User: The target is a DUF1353 domain-containing protein: MRKFSDPIVAEFSNDGKKLRLVEGFEYYLKQDHAKKLIVPSGFVSDGFTNMGFNFVIPRYGSGLKCAILHDYMCDVLNGVVPRPQDFLIHTRKECDDLFLESMLEVKAFSVFKAVLIYYAVRLFAKVKGLK

The starting antibody Fv, with heavy (HC) and light (LC) chains each numbered sequentially: VH: QVQLVQSGAEVKKPGASVKVSCKASGYTFTDSIIHWVRQAPGQGLEWMGRIAPANNYTKYAPRLQDRVTMTRDTSTSTVYMELSSLRSEDTAVYYCARLHIFDGGYWGQGTTVTVSS VL: DVVMTQSPLSLPVTLGQPASISCKSSQSLLDVYGNWALNWFQQRPGQSPRRLIYEASNRDSGVPDRFSGSGSGTDFTLKISRVEAEDVGVYYCMQTLQGTGTFGQGTRLEIK

Modelled complex:
Amino acid sequence: MRKFSDPIVAEFSNDGKKLRLVEGFEYYLKQDHAKKLIVPSGFVSDGFTNMGFNFVIPRYGSGLKCAILHDYMCDVLNGVVPRPQDFLIHTRKECDDLFLESMLEVKAFSVFKAVLIYYAVRLFAKVKGLK
Amino acid sequence: QVQLVQSGAEVKKPGASVKVSCKASGYTFTDSIIHWVRQAPGQGLEWMGRIAPANNYTKYAPRLQDRVTMTRDTSTSTVYMELSSLRSEDTAVYYCARLHIFDGGYWGQGTTVTVSS
Amino acid sequence: DVVMTQSPLSLPVTLGQPASISCKSSQSLLDVYGNWALNWFQQRPGQSPRRLIYEASNRDSGVPDRFSGSGSGTDFTLKISRVEAEDVGVYYCMQTLQGTGTFGQGTRLEIK
Repeated sequence: MRKFSDPIVAEFSNDGKKLRLVEGFEYYLKQDHAKKLIVPSGFVSDGFTNMGFNFVIPRYGSGLKCAILHDYMCDVLNGVVPRPQDFLIHTRKECDDLFLESMLEVKAFSVFKAVLIYYAVRLFAKVKGLK
Repeated sequence: QVQLVQSGAEVKKPGASVKVSCKASGYTFTDSIIHWVRQAPGQGLEWMGRIAPANNYTKYAPRLQDRVTMTRDTSTSTVYMELSSLRSEDTAVYYCARLHIFDGGYWGQGTTVTVSS
Repeated sequence: DVVMTQSPLSLPVTLGQPASISCKSSQSLLDVYGNWALNWFQQRPGQSPRRLIYEASNRDSGVPDRFSGSGSGTDFTLKISRVEAEDVGVYYCMQTLQGTGTFGQGTRLEIK
């Protein structure tokens, strides 16, 4: 079972367009703790633009970490932020698949809504030619 | 505009506890963390800890973690810092501060806590 | 635990002359994005502190351009290009790694 390590600690800009992680968090891909993704402290998300629409994920709902993880993974692949050594994610589709899996795992939305969000994000990635 | 308004001065005896409030306005209360910093007379600033009002998640300075508790009330946009087992060296001005990377830094006016026999 | 050390602790300066304050940390303040987790604060006599510089070199809104920050790794500097009477006070550096804080001892700036 995949899970997030800790509660989110973040700050939002007054206009609501940016957030900055005050503390990083971990996402465990498998039972084995050696397989994890780390979203580092200081990461800045600028409106979750990697999802292709103005974001309407609740600021303090269980889906926020899912969105931040997705945005971080996409930014790493796009060269916007430094790539960690031995980064486990290699394609945009892997980012989007993990976004769906994390939303379902934490029950951020109904299964129906999570799947709709996933396909909207996949469509955006396809339109932009992202692999 | 951002304001942080703190509760009034307190005089306490050694061994007592003090609870200082900090009421925030001018921004969405749960969007930013609040730091607590104290300053003993004639001394420098000492970071005590911070609280994330959205989820009540705290982190304290190691030297104080056994005696300090930070809480918040989202309905009144207020954070609290409670320091227990007071000693004379806890005499200080206590500040709350919003040190937001995007939108600047703001400090409360300070709350004087005097601990004397 | 990160230790922050300022020098000098007392800095008498003639009006109109430059001032320089050093801050050293016991460990690198580099975050994973290449930003420095180091802030500078000013506290005028009888007032609450005020942030001057964030991320080592960025001036906060409303801070005069005579204040500048620089540095990298463990060594950071606050400079005032021309000291004015209103600059009297105590200056603190503060590390902000991992959402924590540690202040330096403070540098008291005085007019000769």

Expert: All structures and binding outcomes here are predictions; none is measured.

User: Phenylalanine in place of HC Asp31, tryptophan in place of HC His100 and arginine in place of LC Tyr33: good or bad for binding?

Expert: Neither; predicted binding holds steady, so the start remains the baseline. HC Phe31 trades a salt bridge with target Arg59 for wider packing. HC Trp100 loses a hydrogen bond to target Phe12, and LC Arg33 leaves target Gly42, Phe43 and Val81 for Val44. Gains and losses may cancel.

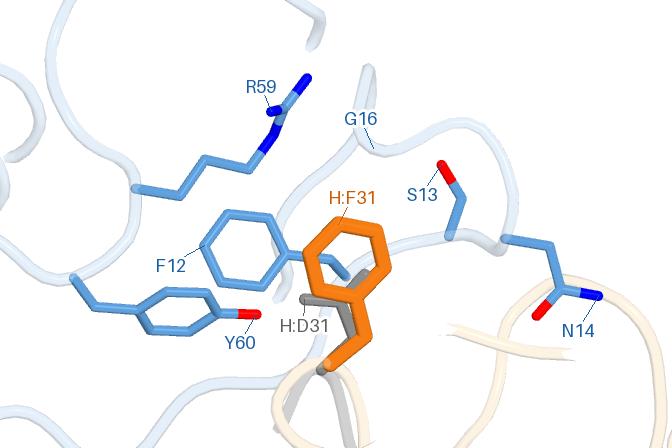
Phenylalanine (orange) in place of HC Asp31 (gray), with target residues including Phe12, Asn14 and Arg59 in blue. In every panel, a dashed line is a polar contact in that particular model; a bond that most other predictions lack is treated as absent in the text.

User: Should threonine in place of HC Phe102 bind worse than the baseline?

Expert: No, it is predicted to bind better, and becomes the baseline. The ring's broad packing, including target Phe12, Leu19 and Arg20, shrinks to a graze of Arg20. However, backbone hydrogen bonds appear from HC Ile101 to target Glu11 and LC Gly99 to target Val22, perhaps because the loops settle differently.

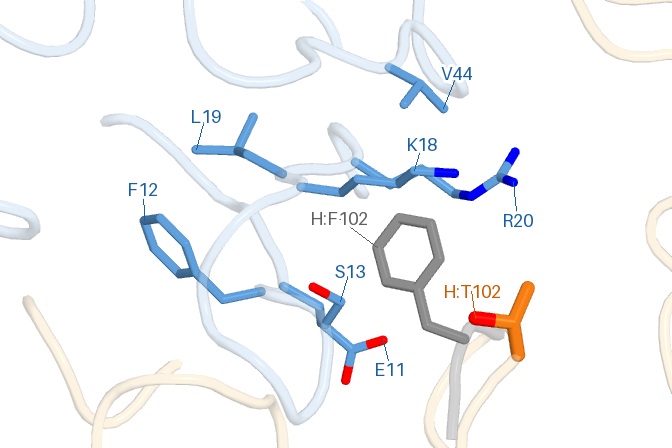
Threonine in place of HC Phe102, near target Phe12, Leu19 and Arg20.

User: What is the expected effect of aspartate in place of HC Ser32, proline in place of HC Ala52 and aspartate in place of LC Gly99?

Expert: Binding is expected to fall sharply. The complex cannot be modelled reliably, so the new contacts are unknown. HC Ser32 hydrogen-bonds to target Glu11, which might repel an aspartate, but this step isolates no mutation.

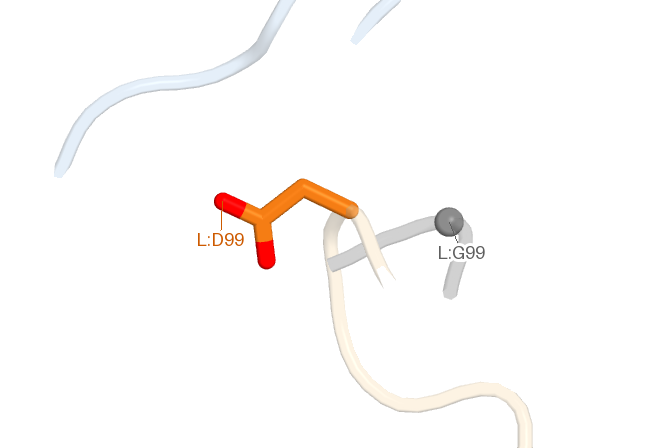
Aspartate in place of LC Gly99, with the old binder overlaid on the new pose and no target residue near enough to draw.

User: Is complex formation favoured or disfavoured by valine in place of LC Gln98?

Expert: Disfavoured, in the prediction. Glutamine's amide hydrogen-bonds to target Ser41, whereas the shorter, nonpolar valine finds no lasting contact. HC Ser32 also lets go of target Glu11.

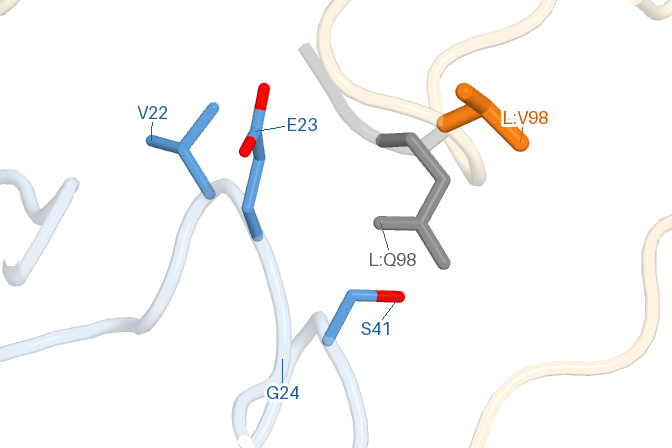
Valine in place of LC Gln98, near target Val22, Glu23 and Ser41.

User: Threonine in place of HC Asp103: good idea or bad?

Expert: Predicted binding drops. Aspartate rests against target Asn14 and hydrogen-bonds to its backbone; threonine hardly reaches it. HC Arg98 loses its own bond to that asparagine, suggesting the carboxylate helps organise this polar patch.

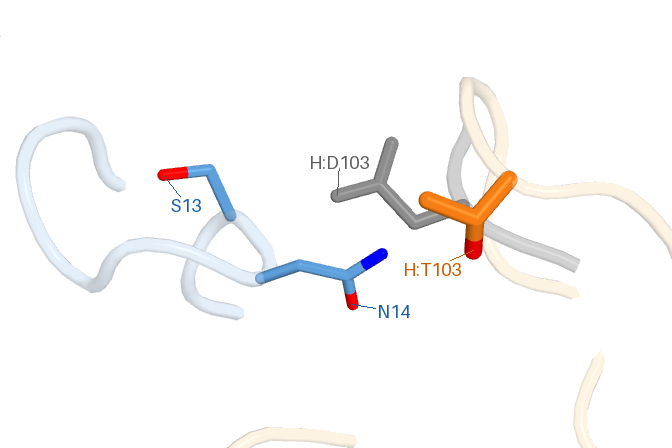
Threonine in place of HC Asp103, near target Ser13 and Asn14.

User: Should valine in place of LC Tyr33 bind worse than the baseline?

Expert: Yes, it is predicted to. Valine still meets target Gly42 and Phe43 but loses Val44 and Val81, including a hydrogen bond to the Val44 backbone. Tyrosine's reach and hydroxyl probably suit this surface.

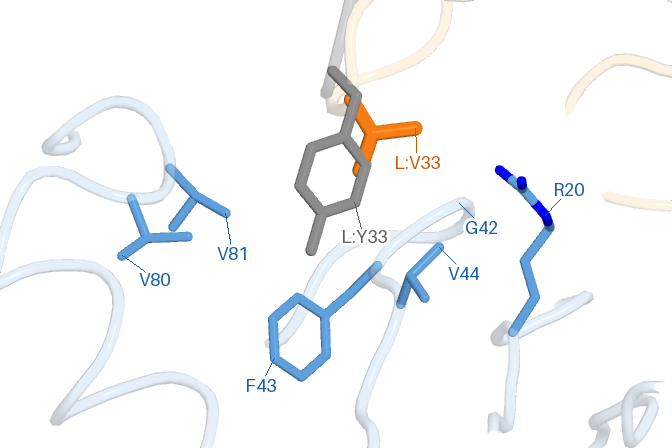
Valine in place of LC Tyr33, near target Phe43, Val44 and Val81.

User: What should I expect from methionine in place of HC Ser32, asparagine in place of HC Tyr57 and glutamate in place of HC Lys59?

Expert: Much weaker predicted binding, with no trustworthy placement of the antibody. The original residues respectively hydrogen-bond to target Glu11, cover Pro7 and Val9, and pair with Glu23. Lost packing and charge repulsion are plausible causes, but cannot be separated.

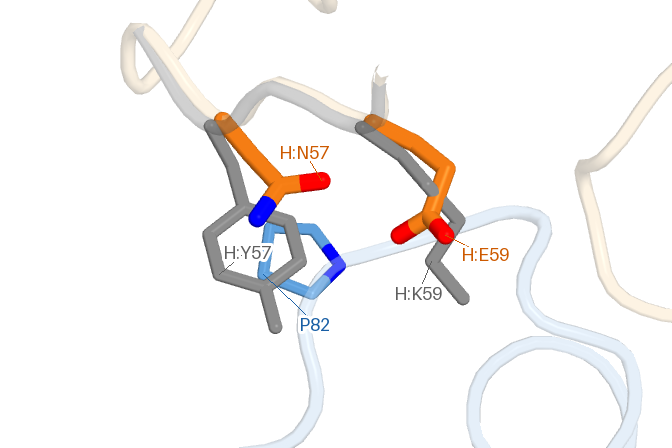
Asparagine in place of HC Tyr57 and glutamate in place of HC Lys59, with the old binder overlaid on the new pose near target Pro82.

User: Is the complex favoured or disfavoured by lysine in place of HC Thr28, serine in place of HC Asp31 and serine in place of LC Asn35?

Expert: Disfavoured, as modelled. HC Ser31 keeps the backbone bond to target Phe12 but loses the Arg59 salt bridge and Tyr60 hydrogen bond. The other two positions make little or no contact either way, though bonds to target Asn14 also disappear elsewhere.

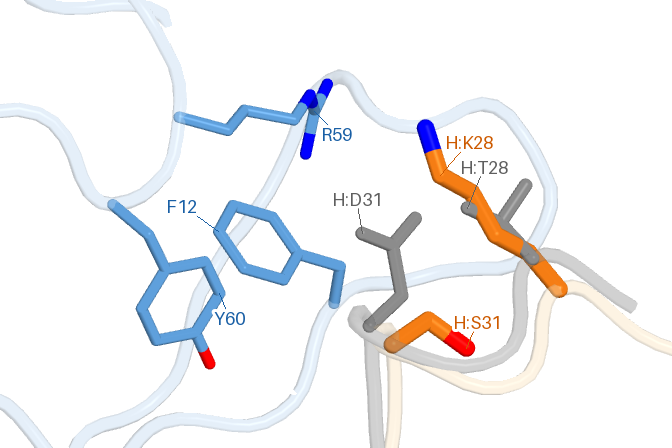
Serine in place of HC Asp31 and lysine in place of HC Thr28, with target Phe12, Arg59 and Tyr60.

User: Leucine in place of HC Thr30: good or bad for binding?

Expert: Predicted affinity rises, and this becomes the baseline. Threonine both touches and hydrogen-bonds to target Tyr60; leucine keeps only the packing. A larger nonpolar surface against the ring may be worth more than that bond.

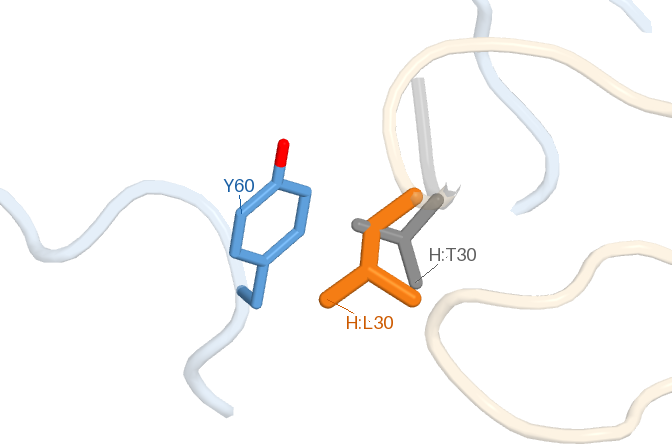
Leucine in place of HC Thr30, beside target Tyr60.

User: With leucine in place of HC Ser32, alanine in place of HC Thr102 and lysine in place of LC Asn35, should binding be worse?

Expert: Yes, it is computed to fall below the baseline. HC Leu32 still touches target Glu11 but has no hydroxyl for its carboxylate. The other mutations remove faint contacts with target Arg20, and polar links to Phe12, Asn14 and Glu23 vanish elsewhere, so no single cause stands out.

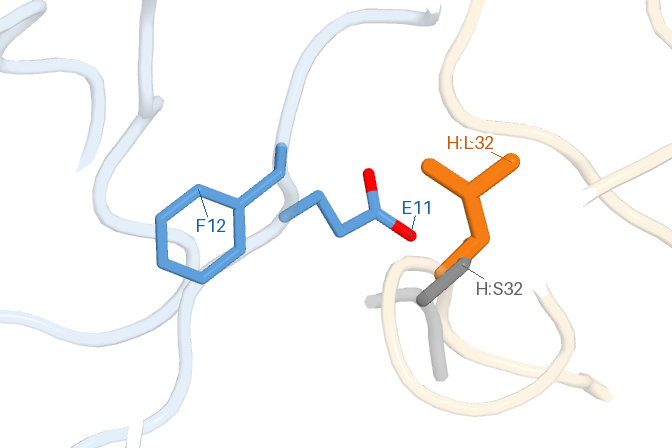
Leucine in place of HC Ser32, near target Glu11 and Phe12.

User: What is the expected effect of leucine in place of HC Ile33, threonine in place of HC His100 and phenylalanine in place of HC Thr102?

Expert: They are expected to enhance binding, and all enter the baseline. HC Leu33 keeps target Glu11 and adds Val9 and Val22. HC Thr100 gives up the bond to target Phe12, while the restored HC Phe102 spreads over target Glu11 to Ser13 and Lys18 to Arg20. Since removing this ring helps earlier, its value may depend on its neighbours, or the other mutations may outweigh its cost.

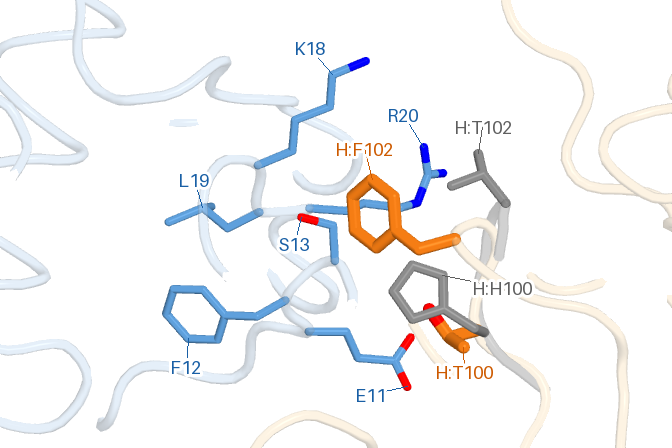
Phenylalanine in place of HC Thr102 and threonine in place of HC His100, with the old binder overlaid on the new pose near target Glu11, Phe12 and Arg20.

User: Do valine in place of HC Ile101, methionine in place of LC Val32 and arginine in place of LC Gly99 favour or disfavour the complex?

Expert: They are predicted to disfavour it. HC Val101 retains target Arg20, LC Arg99 still only brushes target Val22, and LC Met32 extends beyond target Pro40 to Phe43, Val81 and Pro82. With mixed changes elsewhere, the contacts do not explain the decline.

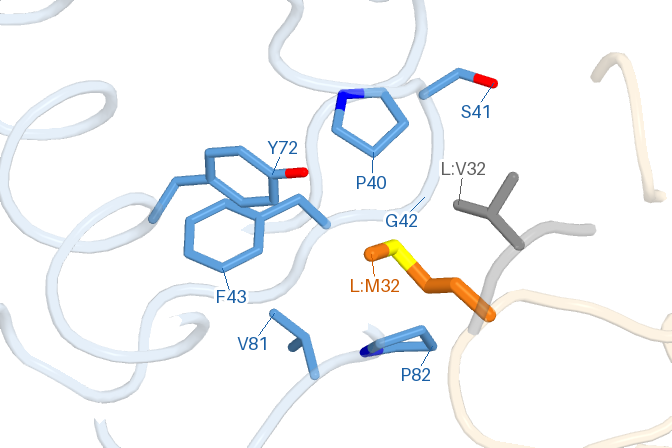
Methionine in place of LC Val32, near target Pro40, Phe43, Val81 and Pro82.

User: Tyrosine in place of LC Gln98: good idea or bad?

Expert: Modelled binding drops. Glutamine now sits lightly against target Val22, Glu23 and Ser41; tyrosine holds none of them, and hydrogen bonds to target Tyr60 and Pro40 are lost elsewhere. Together with the valine result, this suggests a flexible polar side chain fits better.

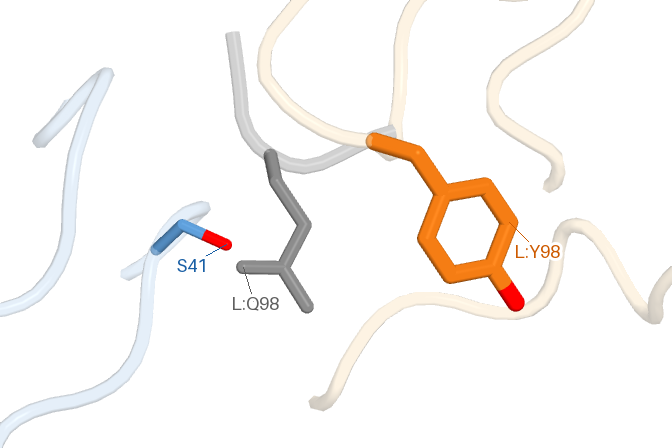
Tyrosine in place of LC Gln98, near target Ser41.

User: Should serine in place of HC Leu30, glutamate in place of HC Asp31 and proline in place of HC Lys59 bind worse than the baseline?

Expert: Yes, far worse in the prediction. HC Ser30 scarcely meets target Tyr60, and HC Pro59 cannot pair with target Glu23. HC Glu31 keeps its charge yet loses the bonds to target Phe12, Arg59 and Tyr60. Side-chain length may matter, though proline could also distort the backbone.

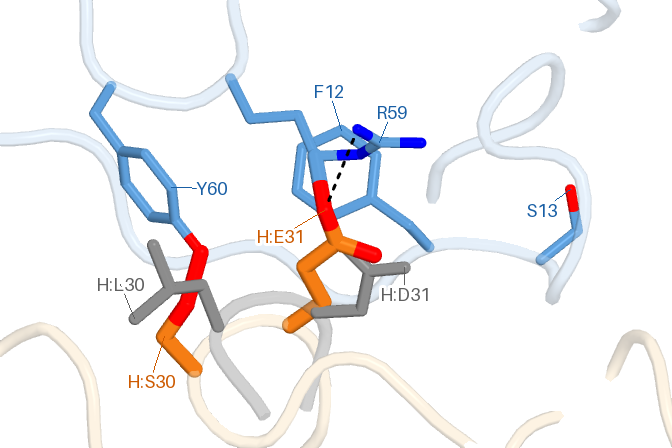
Glutamate in place of HC Asp31 and serine in place of HC Leu30, near target Phe12, Arg59 and Tyr60.

User: What should I expect from glutamine in place of HC Lys59?

Expert: About the same expected binding, so the baseline stays. The salt bridge to target Glu23 goes, but HC Tyr57 now contacts and hydrogen-bonds to that glutamate, possibly compensating.

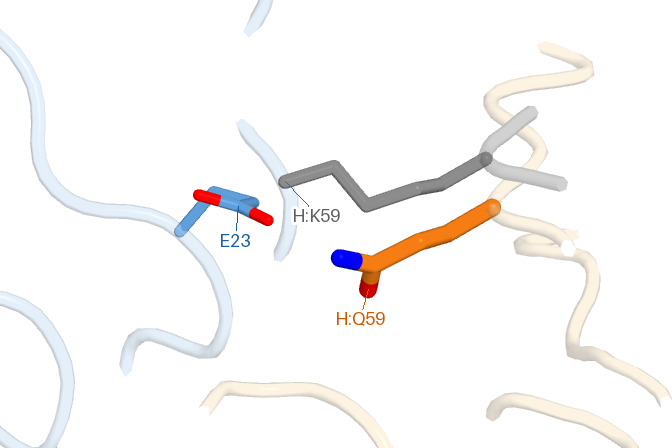
Glutamine in place of HC Lys59, near target Glu23.

User: Which design is best overall?

Expert: The one with leucine in place of HC Thr30, leucine in place of HC Ile33 and threonine in place of HC His100. Its interface is confidently modelled, and it is predicted to bind far better than the start: VH: QVQLVQSGAEVKKPGASVKVSCKASGYTFLDSLIHWVRQAPGQGLEWMGRIAPANNYTKYAPRLQDRVTMTRDTSTSTVYMELSSLRSEDTAVYYCARLTIFDGGYWGQGTTVTVSS VL: DVVMTQSPLSLPVTLGQPASISCKSSQSLLDVYGNWALNWFQQRPGQSPRRLIYEASNRDSGVPDRFSGSGSGTDFTLKISRVEAEDVGVYYCMQTLQGTGTFGQGTRLEIK

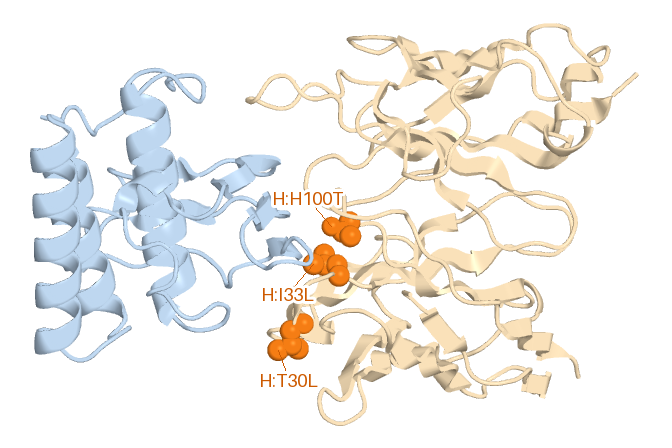
The whole complex, with the target pale blue, the binder pale orange and side chains that differ from the start as orange spheres.

User: What does this target want from a binder?

Expert: The predictions favour nonpolar packing framed by polar anchors. Single mutations support leucine at HC 30 against target Tyr60, aspartate at HC 103 near target Asn14, tyrosine at LC 33 over target Phe43 and Val81, and glutamine at LC 98 near target Ser41.

Combined steps suggest, less firmly, a short acid at HC 31 for target Arg59 and leucine at HC 33 across the target's strands. Phenylalanine at HC 102 packs broadly in the best design, though threonine does better in the starting context. HC 59 accepts lysine or glutamine.

The predictions argue against valine at LC 33, threonine at HC 103, and valine or tyrosine at LC 98. Larger residues at HC 32 and acids facing target Glu11 or Glu23 also look risky, although they appear only alongside other mutations.